Researcher: The surface this nanobody covers combines an acidic loop, neighbouring strands and a helical face with exposed hydrophobic side chains. It belongs to UPF0473 protein AOC36_06010, from the Terrabacteria group.

The target sequence is: MDETTMIVIDNEGNEVTMEILFTFKDDNYGKEYVLYINPEDEDGEVYVSSYTEEGELLDITDEQEWDMIEEVFNAFILKHDEDLVH

The starting nanobody, numbered sequentially along its chain, is: QVQLQESGGGLVQAGGSLRLTCALSERIPILIMLGWFRQPPGKEREFVASLIVINGSTHYTDSVKGRFTISRDNAENTLYLQMNSLKTEDTAVYYCAAGAADEEYPFRLPDYWGQGTQVTVSS

Predicted structure:
């Protein structure tokens, strides 16, 4: 898939174009995850959701699931920092 | 501490060009996003352009697409905004910004902002 963006509906019902940082699948939870940012936002946050085959984004509410995702994200950013140094 | 400093602003006639430069005082580890924002007279600061460091993707507000180009020089630790075909509505203070991952709270991207540089486009 060559697309790096997706449309997210905010709390006010507005469509927001988000940039996908990466996706991954976790076999223990049996879910696929997307990490994304708002490229136009002054206050940057990395958002995390799981998604269904139909593309529905679901919230992450389990603490253990959050801890796993954080570890994956830390590994991802360390890999990209090393690549940028080259 | 990291400091961002813009330069290259000034007075230019409509249809002209300017190149803004943002120098970062040191490399930011785990840099995720770089961007340009502007504050027109009497208006709130608005998005102009951004560059997603990890994949090279660029984003532009509709009013500048095809006229402005964001780019980066890793060796010089510098962000650029090439502004062509300038219009009077481009008059604003332009700010560069950077977002980097926080090792303690990796999902927050602490903001780094420049002081701003004035661009004035005369008719």
């Amino acid at each position: 898939m060559d697309e790096t963006t997706m449309i997210v509906i905010d709390n006010e019902g507005n469509e927001v174009t988000m940039e996908i940082l990466f996706t991954f699948k976790d076999d223990n939870y049996g879910k696929e995850y997307v990490l994304y940012i708002n490229p136009e936002d002054e206050d940057g946050e990395v958002y995390v959701s799981s998604y269904t085959e139909e593309g529905e984004l679901l919230d992450i509410t389990d603490e253990q699931e959050w801890d796993m995702i954080e570890e994956v994200f830390n590994a991802f950013i360390l890999k990209h920092d090393e690549d940028l140094v080259h | 501490q990291v400091q961002l400093q813009e330069s290259g602003g000034g007075l230019v006639q409509a249809g002209g060009s300017l190149r803004l430069t943002c120098a970062l005082s040191e490399r930011i580890p785990i840099l995720i996003m770089l961007g340009w924002f502007r504050q027109p007279p009497g208006k709130e600061r608005e998005f102009v352009a951004s560059l997603i460091v990890i994949n090279g993707s660029t984003h532009y507000t509709d009013s500048v697409k095809g006229r402005f180009t964001i780019s980066r020089d890793n060796a010089e630790n510098t962000l650029y905004l090439q502004m062509n075909s300038l219009k009077t509505e481009d008059t604003a203070v332009y700010y560069c910004a950077a977002g980097a991952a926080d090792e303690e709270y990796p999902f927050r991207l602490p903001d780094y902002w420049g002081q701003g540089t004035q661009v004035t486009v005369s008719s």

Modeller: Every structure and binding outcome we discuss is computed, not measured. Each mutant is compared with the parent, meaning the best design so far, and its mutations carry forward only if it comes out ahead.

Researcher: What happens with S57K in CDR2 and P106V in CDR3?

Modeller: Predicted affinity decreases sharply. In the parent, binder Ser57 hydrogen-bonds to target Glu19, and binder Pro106 rests against Glu70 and Phe73 on the target's helix. The mutant cannot be placed reliably, so its contacts are unknown. Losing proline may loosen CDR3, but either mutation could be responsible.

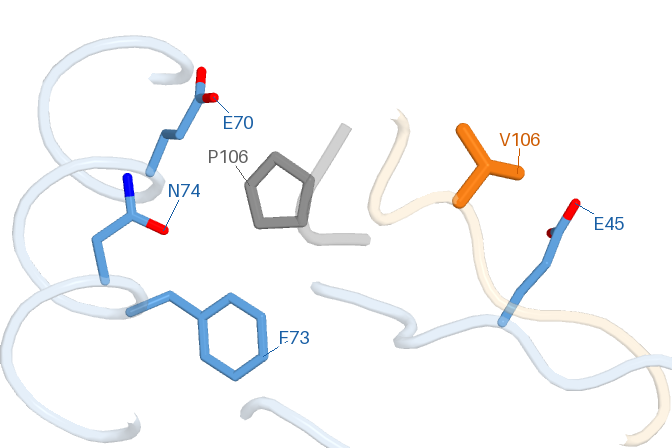
P106V is overlaid on the parent's pose, with the old side chain gray, the new one orange and target residues, including Glu70 and Phe73, blue. The close-ups each come from a single predicted structure, whose polar contacts are dashed; a bond that most other predictions lack is treated as absent in the text.

Researcher: And N55K in CDR2 with F107N in CDR3?

Modeller: That pair is predicted to diminish binding greatly. Binder Asn55 hydrogen-bonds to target Glu19. Binder Phe107 pairs its backbone with target Val46 and nestles among the target's Val46, Val48, Trp66, Ile69, Glu70 and Phe73. No dependable pose emerges, though a small polar asparagine seems poorly suited to that largely hydrophobic pocket.

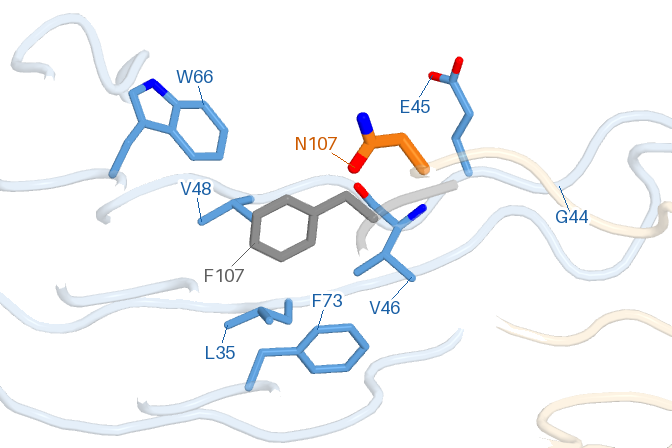
F107N is laid onto the parent's pose near target Val46, Val48, Trp66 and Phe73.

Researcher: How about I32K in CDR1 and S50N in CDR2?

Modeller: The mutant comes out far behind in the prediction. Binder Ile32 only grazes target Leu21, Ile37 and Ile77, while binder Ser50 hydrogen-bonds to the backbone of target Pro39. The new arrangement is uncertain. Lysine may bring charge into oily surroundings, and asparagine may be too long for serine's bond.

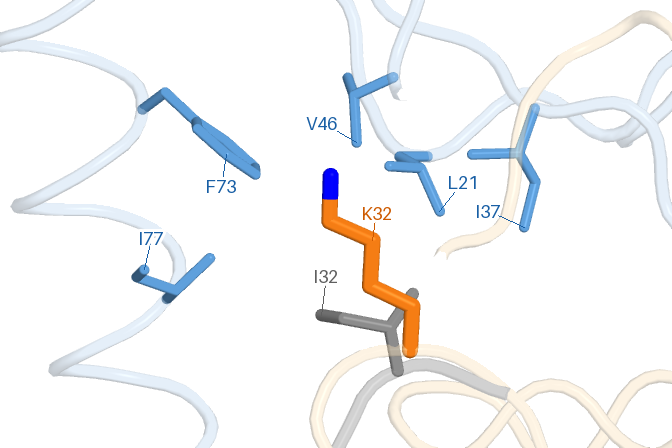
I32K is superimposed on the parent's pose beside target Leu21, Ile37 and Ile77.

Researcher: What do L109K and D111S, both in CDR3, do?

Modeller: They are expected to reduce affinity severely. Binder Leu109 lies against target Gly44 and Val46, with a backbone hydrogen bond to the glycine. Binder Asp111 sits near the like charge of target Asp43. The mutant has no trustworthy pose, but any relief from repulsion may be outweighed by losing leucine's nonpolar fit.

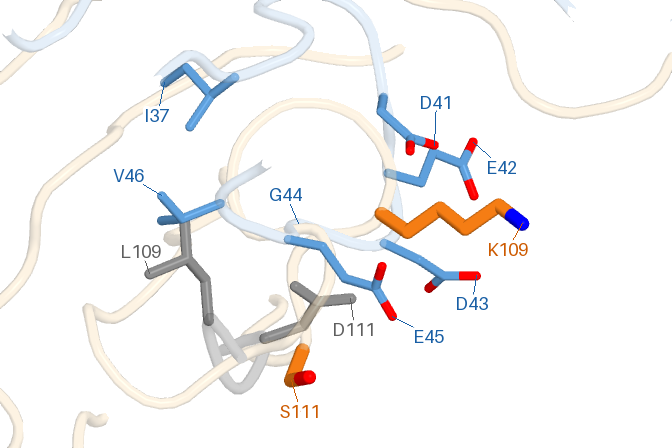
L109K and D111S appear on the parent's pose with target Asp43, Gly44 and Val46.

Researcher: What about S57E with P106E?

Modeller: This is predicted to be strongly deleterious. Binder Ser57's bond to target Glu19 and binder Pro106's contact with target Glu70 both involve acids, so glutamates could be repelled at either site. That is an inference, since the complex is unresolved, and repulsion between acids would not explain the similar loss with lysine and valine. A need for the original compact shapes would fit both mutants.

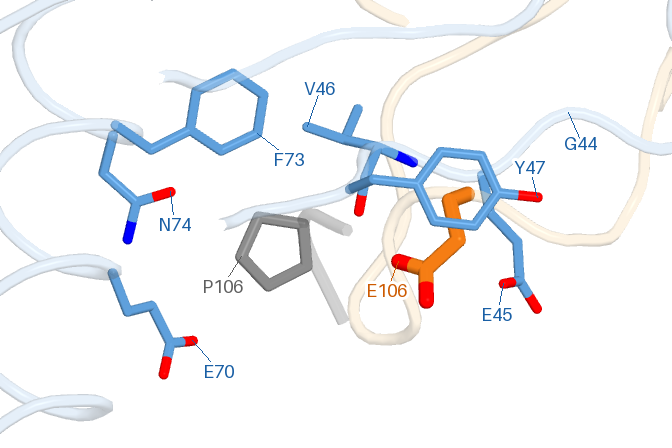
P106E is mapped onto the parent's pose near target Glu70, Phe73 and Asn74.

Researcher: How does V53N in CDR2 fare with F107L?

Modeller: Predicted affinity decreases steeply. Binder Val53 merely brushes target Leu84, whereas binder Phe107 fills the pocket by target Val46 and Trp66. Without a reliable pose, I can only suggest that leucine, though hydrophobic, cannot reproduce phenylalanine's fit.

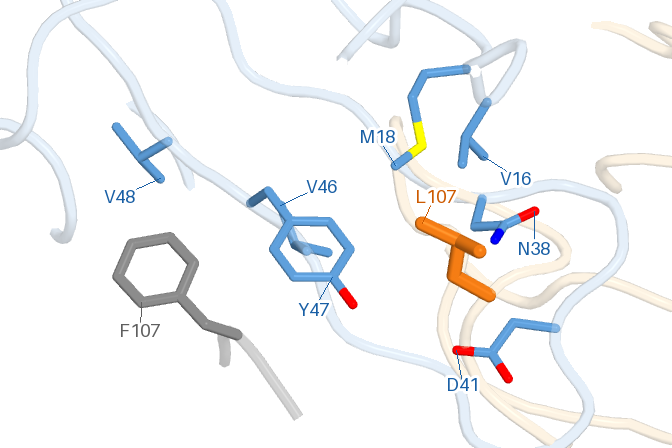
F107L is overlaid on the parent's pose with target Val46, Tyr47 and Val48.

Researcher: And I54V with N55T, both in CDR2?

Modeller: They are predicted to be neutral, so the parent stays. Binder Val54 touches target Leu21, Phe76 and His80, as isoleucine does. Binder Thr55 keeps the hydrogen bond to target Glu19 and also leans against it. These conservative changes appear to preserve each position's job.

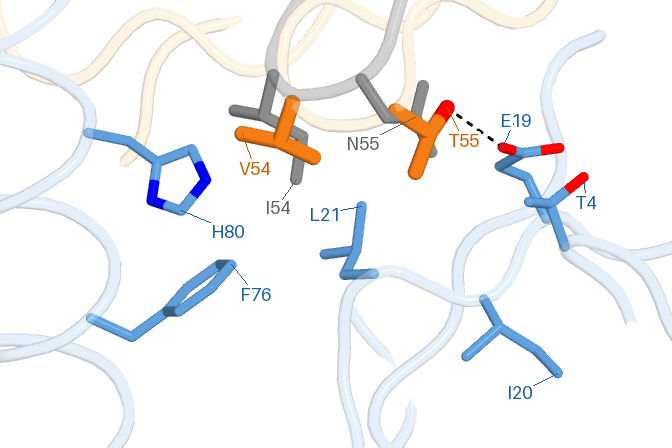
I54V and N55T are shown with target Glu19, Leu21, Phe76 and His80.

Researcher: What is the result for H59S in CDR2 with L109R?

Modeller: It comes out behind in the prediction. Binder His59 hydrogen-bonds to target Glu19 and rests on target Pro39, and serine may be too short to do both. Arginine would put a charge where binder Leu109 meets target Val46. Neither new side chain can be placed with confidence.

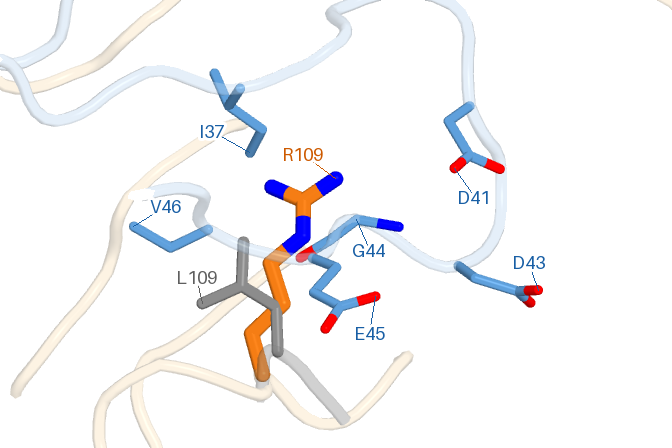
L109R is drawn near target Asp43, Gly44, Glu45 and Val46.

Researcher: Take M33T in CDR1 and A101F in CDR3.

Modeller: Together they are predicted to diminish binding substantially. Binder Met33 lies across target Ile37 and Pro39, and binder Ala101 just reaches target Ile77. Threonine may fall short, or phenylalanine may crowd the helix, but the mutant's geometry is too uncertain to tell.

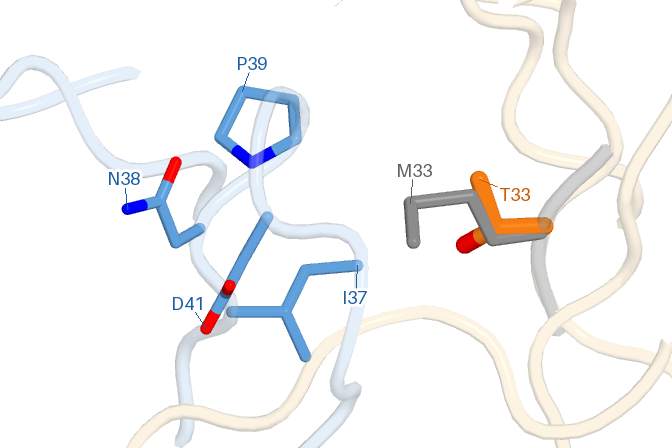
M33T is laid onto the parent's pose beside target Ile37 and Pro39.

Researcher: What of N55D and F107H?

Modeller: A large decrease in affinity is predicted. Aspartate would face target Glu19 with a like charge where binder Asn55 offers a hydrogen bond. Histidine keeps a ring at binder position 107, but a smaller, more polar one for the pocket around target Val48. Both explanations are tentative, as no clear pose emerges.

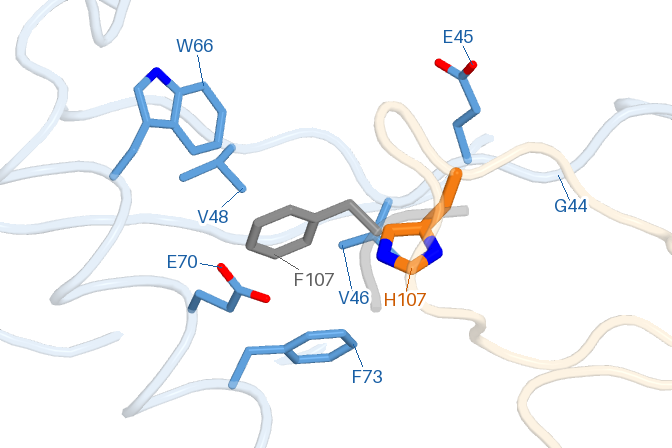
F107H is superimposed on the parent's pose among target Val46, Val48, Trp66 and Phe73.

Researcher: How do I52Y in CDR2 and L109I compare with the parent?

Modeller: Predicted affinity decreases. Binder Ile52 rests against target Glu19, and binder Leu109 against target Gly44 and Val46. Tyrosine might crowd the hydrogen bonds around that glutamate, while isoleucine branches closer to the backbone and might sit less well on the loop. The mutant's own contacts are too uncertain to settle it.

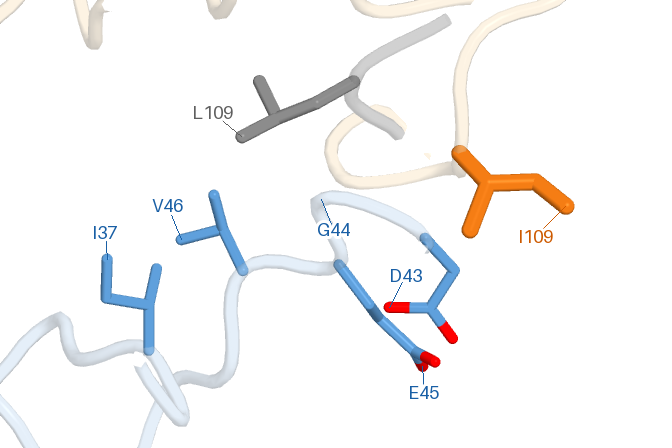
L109I is shown beside target Ile37, Gly44, Glu45 and Val46.

Researcher: And the neighbouring mutations P106Y and F107I?

Modeller: They are expected to reduce affinity greatly. Binder Pro106 and Phe107 together cover target Glu70 and Phe73. Trading a compact proline for tyrosine and a flat ring for a branched chain could distort this part of CDR3, though the new contacts remain undetermined.

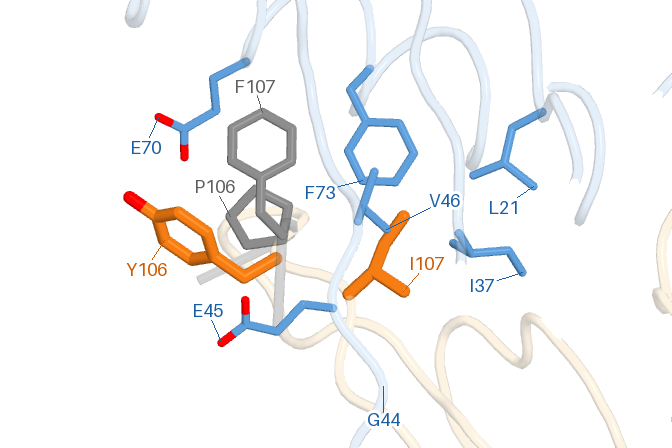
F107I and P106Y are laid onto the parent's pose near target Val46, Glu70 and Phe73.

Researcher: What follows from R27S in CDR1 with I54Y?

Modeller: That mutant comes out far behind in the prediction. Binder Arg27 has no consistent contact with the target, whereas binder Ile54 sits among target Leu21, Phe76 and His80. Valine appears tolerated there, so tyrosine may simply be too bulky. With no reliable pose, though, an indirect cost of losing arginine's positive charge against an acidic target remains possible.

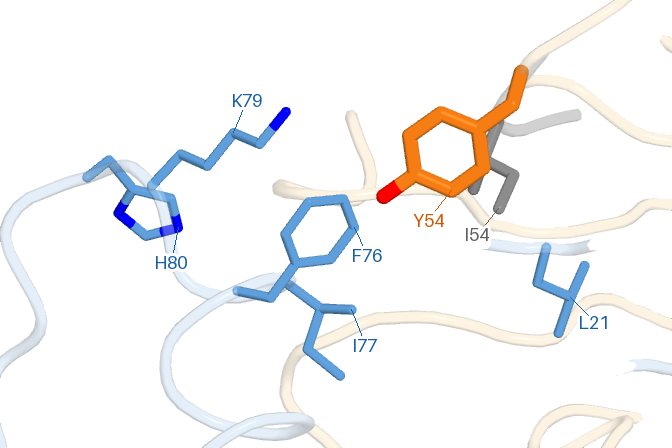
I54Y is drawn with target Leu21, Phe76, Ile77 and His80.

Researcher: How about V53L and F107Y?

Modeller: The pair is predicted to be highly deleterious. Binder Val53 makes only glancing contact with target Leu84. At binder position 107, tyrosine adds just a hydroxyl, but the pocket lined by target Val48, Trp66 and Ile69 may offer it neither room nor a partner. The complex is poorly defined, and the leucine could contribute as well.

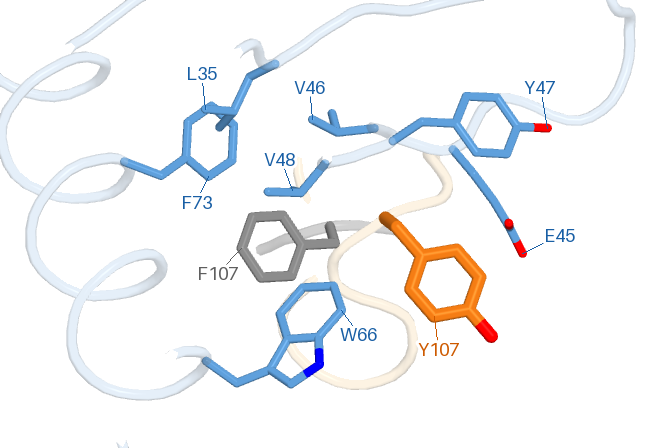
F107Y is overlaid on the parent's pose among target Leu35, Val48, Trp66 and Phe73.

Researcher: What do I30T in CDR1 and F107R give?

Modeller: Predicted affinity decreases by a wide margin. Binder Ile30 leans on target Ile77, and its backbone hydrogen-bonds to target Asp81. Threonine offers less nonpolar surface there, while arginine would bring a charge into the hydrophobic pocket that binder Phe107 occupies. Burying that charge seems costly, although neither new residue can be located reliably.

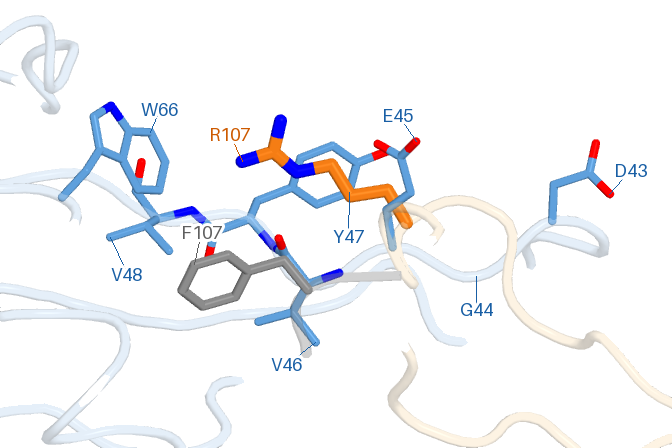
F107R is mapped onto the parent's pose near target Glu45, Val46, Val48 and Trp66.

Researcher: And S50N combined with F107Y?

Modeller: This is predicted to diminish binding severely. It alters both binder Ser50's bond to the backbone of target Pro39 and binder Phe107's fit in the pocket, leaving no convincing pose. Each mutation has now fared badly with two different partners. That casts suspicion on both, but neither has been isolated.

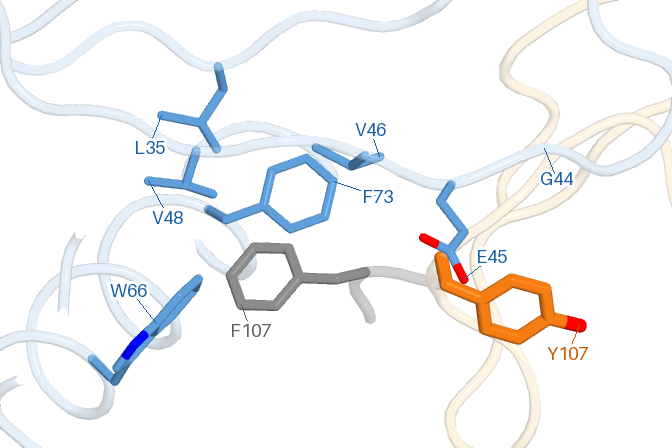
F107Y appears on the parent's pose with target Gly44, Val46, Val48 and Trp66.

Researcher: What happens with I30G in CDR1 and G99K in CDR3?

Modeller: They are predicted to boost binding, and this mutant becomes the parent. Binder Gly30 gives up isoleucine's contact with target Ile77 but keeps the backbone hydrogen bond to target Asp81, which needs no side chain. Binder Gly99 has no lasting contact, whereas Lys99 hydrogen-bonds to the backbone of target Asp41, Glu42 and Asp43 and lies along Glu42. A long, positively charged donor suits this acidic loop and plausibly explains the gain, though the two mutations cannot be separated.

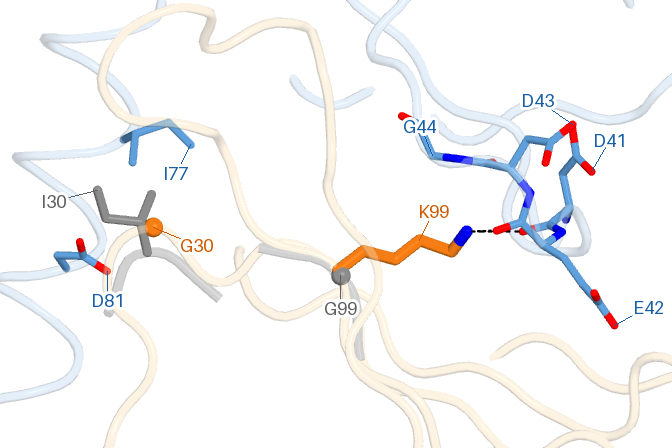
G99K and I30G are shown with target Asp41, Glu42, Asp43, Ile77 and Asp81.

Researcher: On that parent, what do N55S and A101P do?

Modeller: Predicted affinity increases, so both carry forward. Binder Ser55 keeps asparagine's hydrogen bond to target Glu19. Binder Ala101 touches target Phe73 in this parent, and Pro101 covers both Phe73 and Ile77, perhaps also stiffening CDR3. Elsewhere, binder Leu109 gains contact with target Ile37, and binder Asp111 gains hydrogen bonds with target Asp43. In exchange, binder Ile54 loses target Leu21, and binder Lys99 loses its hydrogen bond and packing with target Glu42. The benefit may come from this wider resettling, and neither mutation can take sole credit.

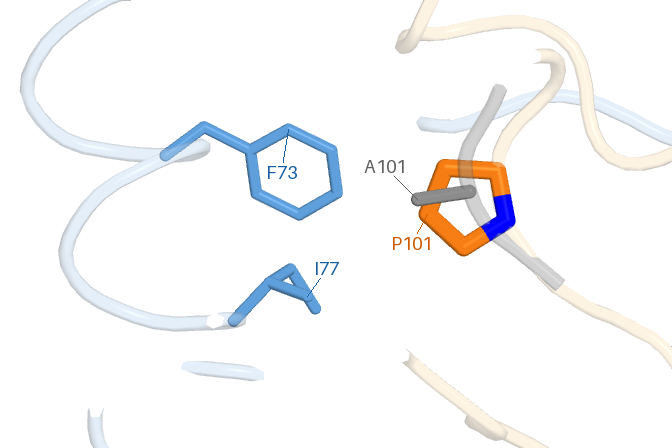
A101P is drawn beside target Phe73 and Ile77.

Researcher: Which design is best overall?

Modeller: The one carrying I30G, N55S, G99K and A101P. It comes out far ahead of the starting nanobody in the prediction, with a confidently modelled interface.

Its sequence is: QVQLQESGGGLVQAGGSLRLTCALSERIPGLIMLGWFRQPPGKEREFVASLIVISGSTHYTDSVKGRFTISRDNAENTLYLQMNSLKTEDTAVYYCAAKAPDEEYPFRLPDYWGQGTQVTVSS

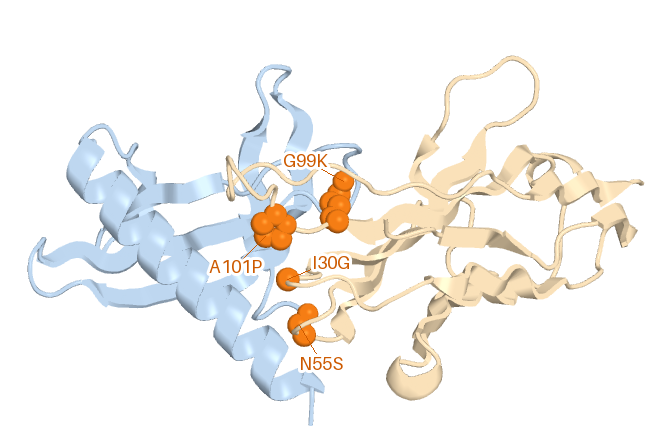
The whole final complex is shown with the target pale blue, the binder pale orange and the side chains that differ from the start as orange spheres.

Researcher: So what does this target want from a binder?

Modeller: The predictions favor a closely fitted hydrophobic CDR3. Binder Phe107 fills the pocket around target Val46, Val48, Trp66 and Phe73, binder Pro101 and Pro106 rest on the helix, and binder Leu109 covers target Ile37 and Val46. Backbone hydrogen bonds to target Gly44 and Val46 hold this stretch in place. Binder Ile32 and Met33 extend the nonpolar contact, as does isoleucine or valine at binder position 54.

Around that core, they favor hydrogen-bond donors and well-placed positive charge. Binder Ser55, Ser57 and His59 surround target Glu19, and position 55 also appears to accept neutral asparagine or threonine. Along the acidic loop, binder Ser50 and Lys99 bond to the target's backbone, while the binder's framework contributes Phe37, Phe47, Trp113 and a salt bridge from Arg45 to target Glu42. At binder position 30, the backbone seems enough.

The predictions disfavor replacing binder Pro106, Phe107 or Leu109, even conservatively, putting bulky aromatics at binder positions 52, 54 or 101, and placing charges at 32, 55 or 57. Those cautions all rest on paired mutations. Acidic as the target is, the only added positive charge in a mutant predicted to be beneficial is one that reaches the loop without replacing a contacting side chain.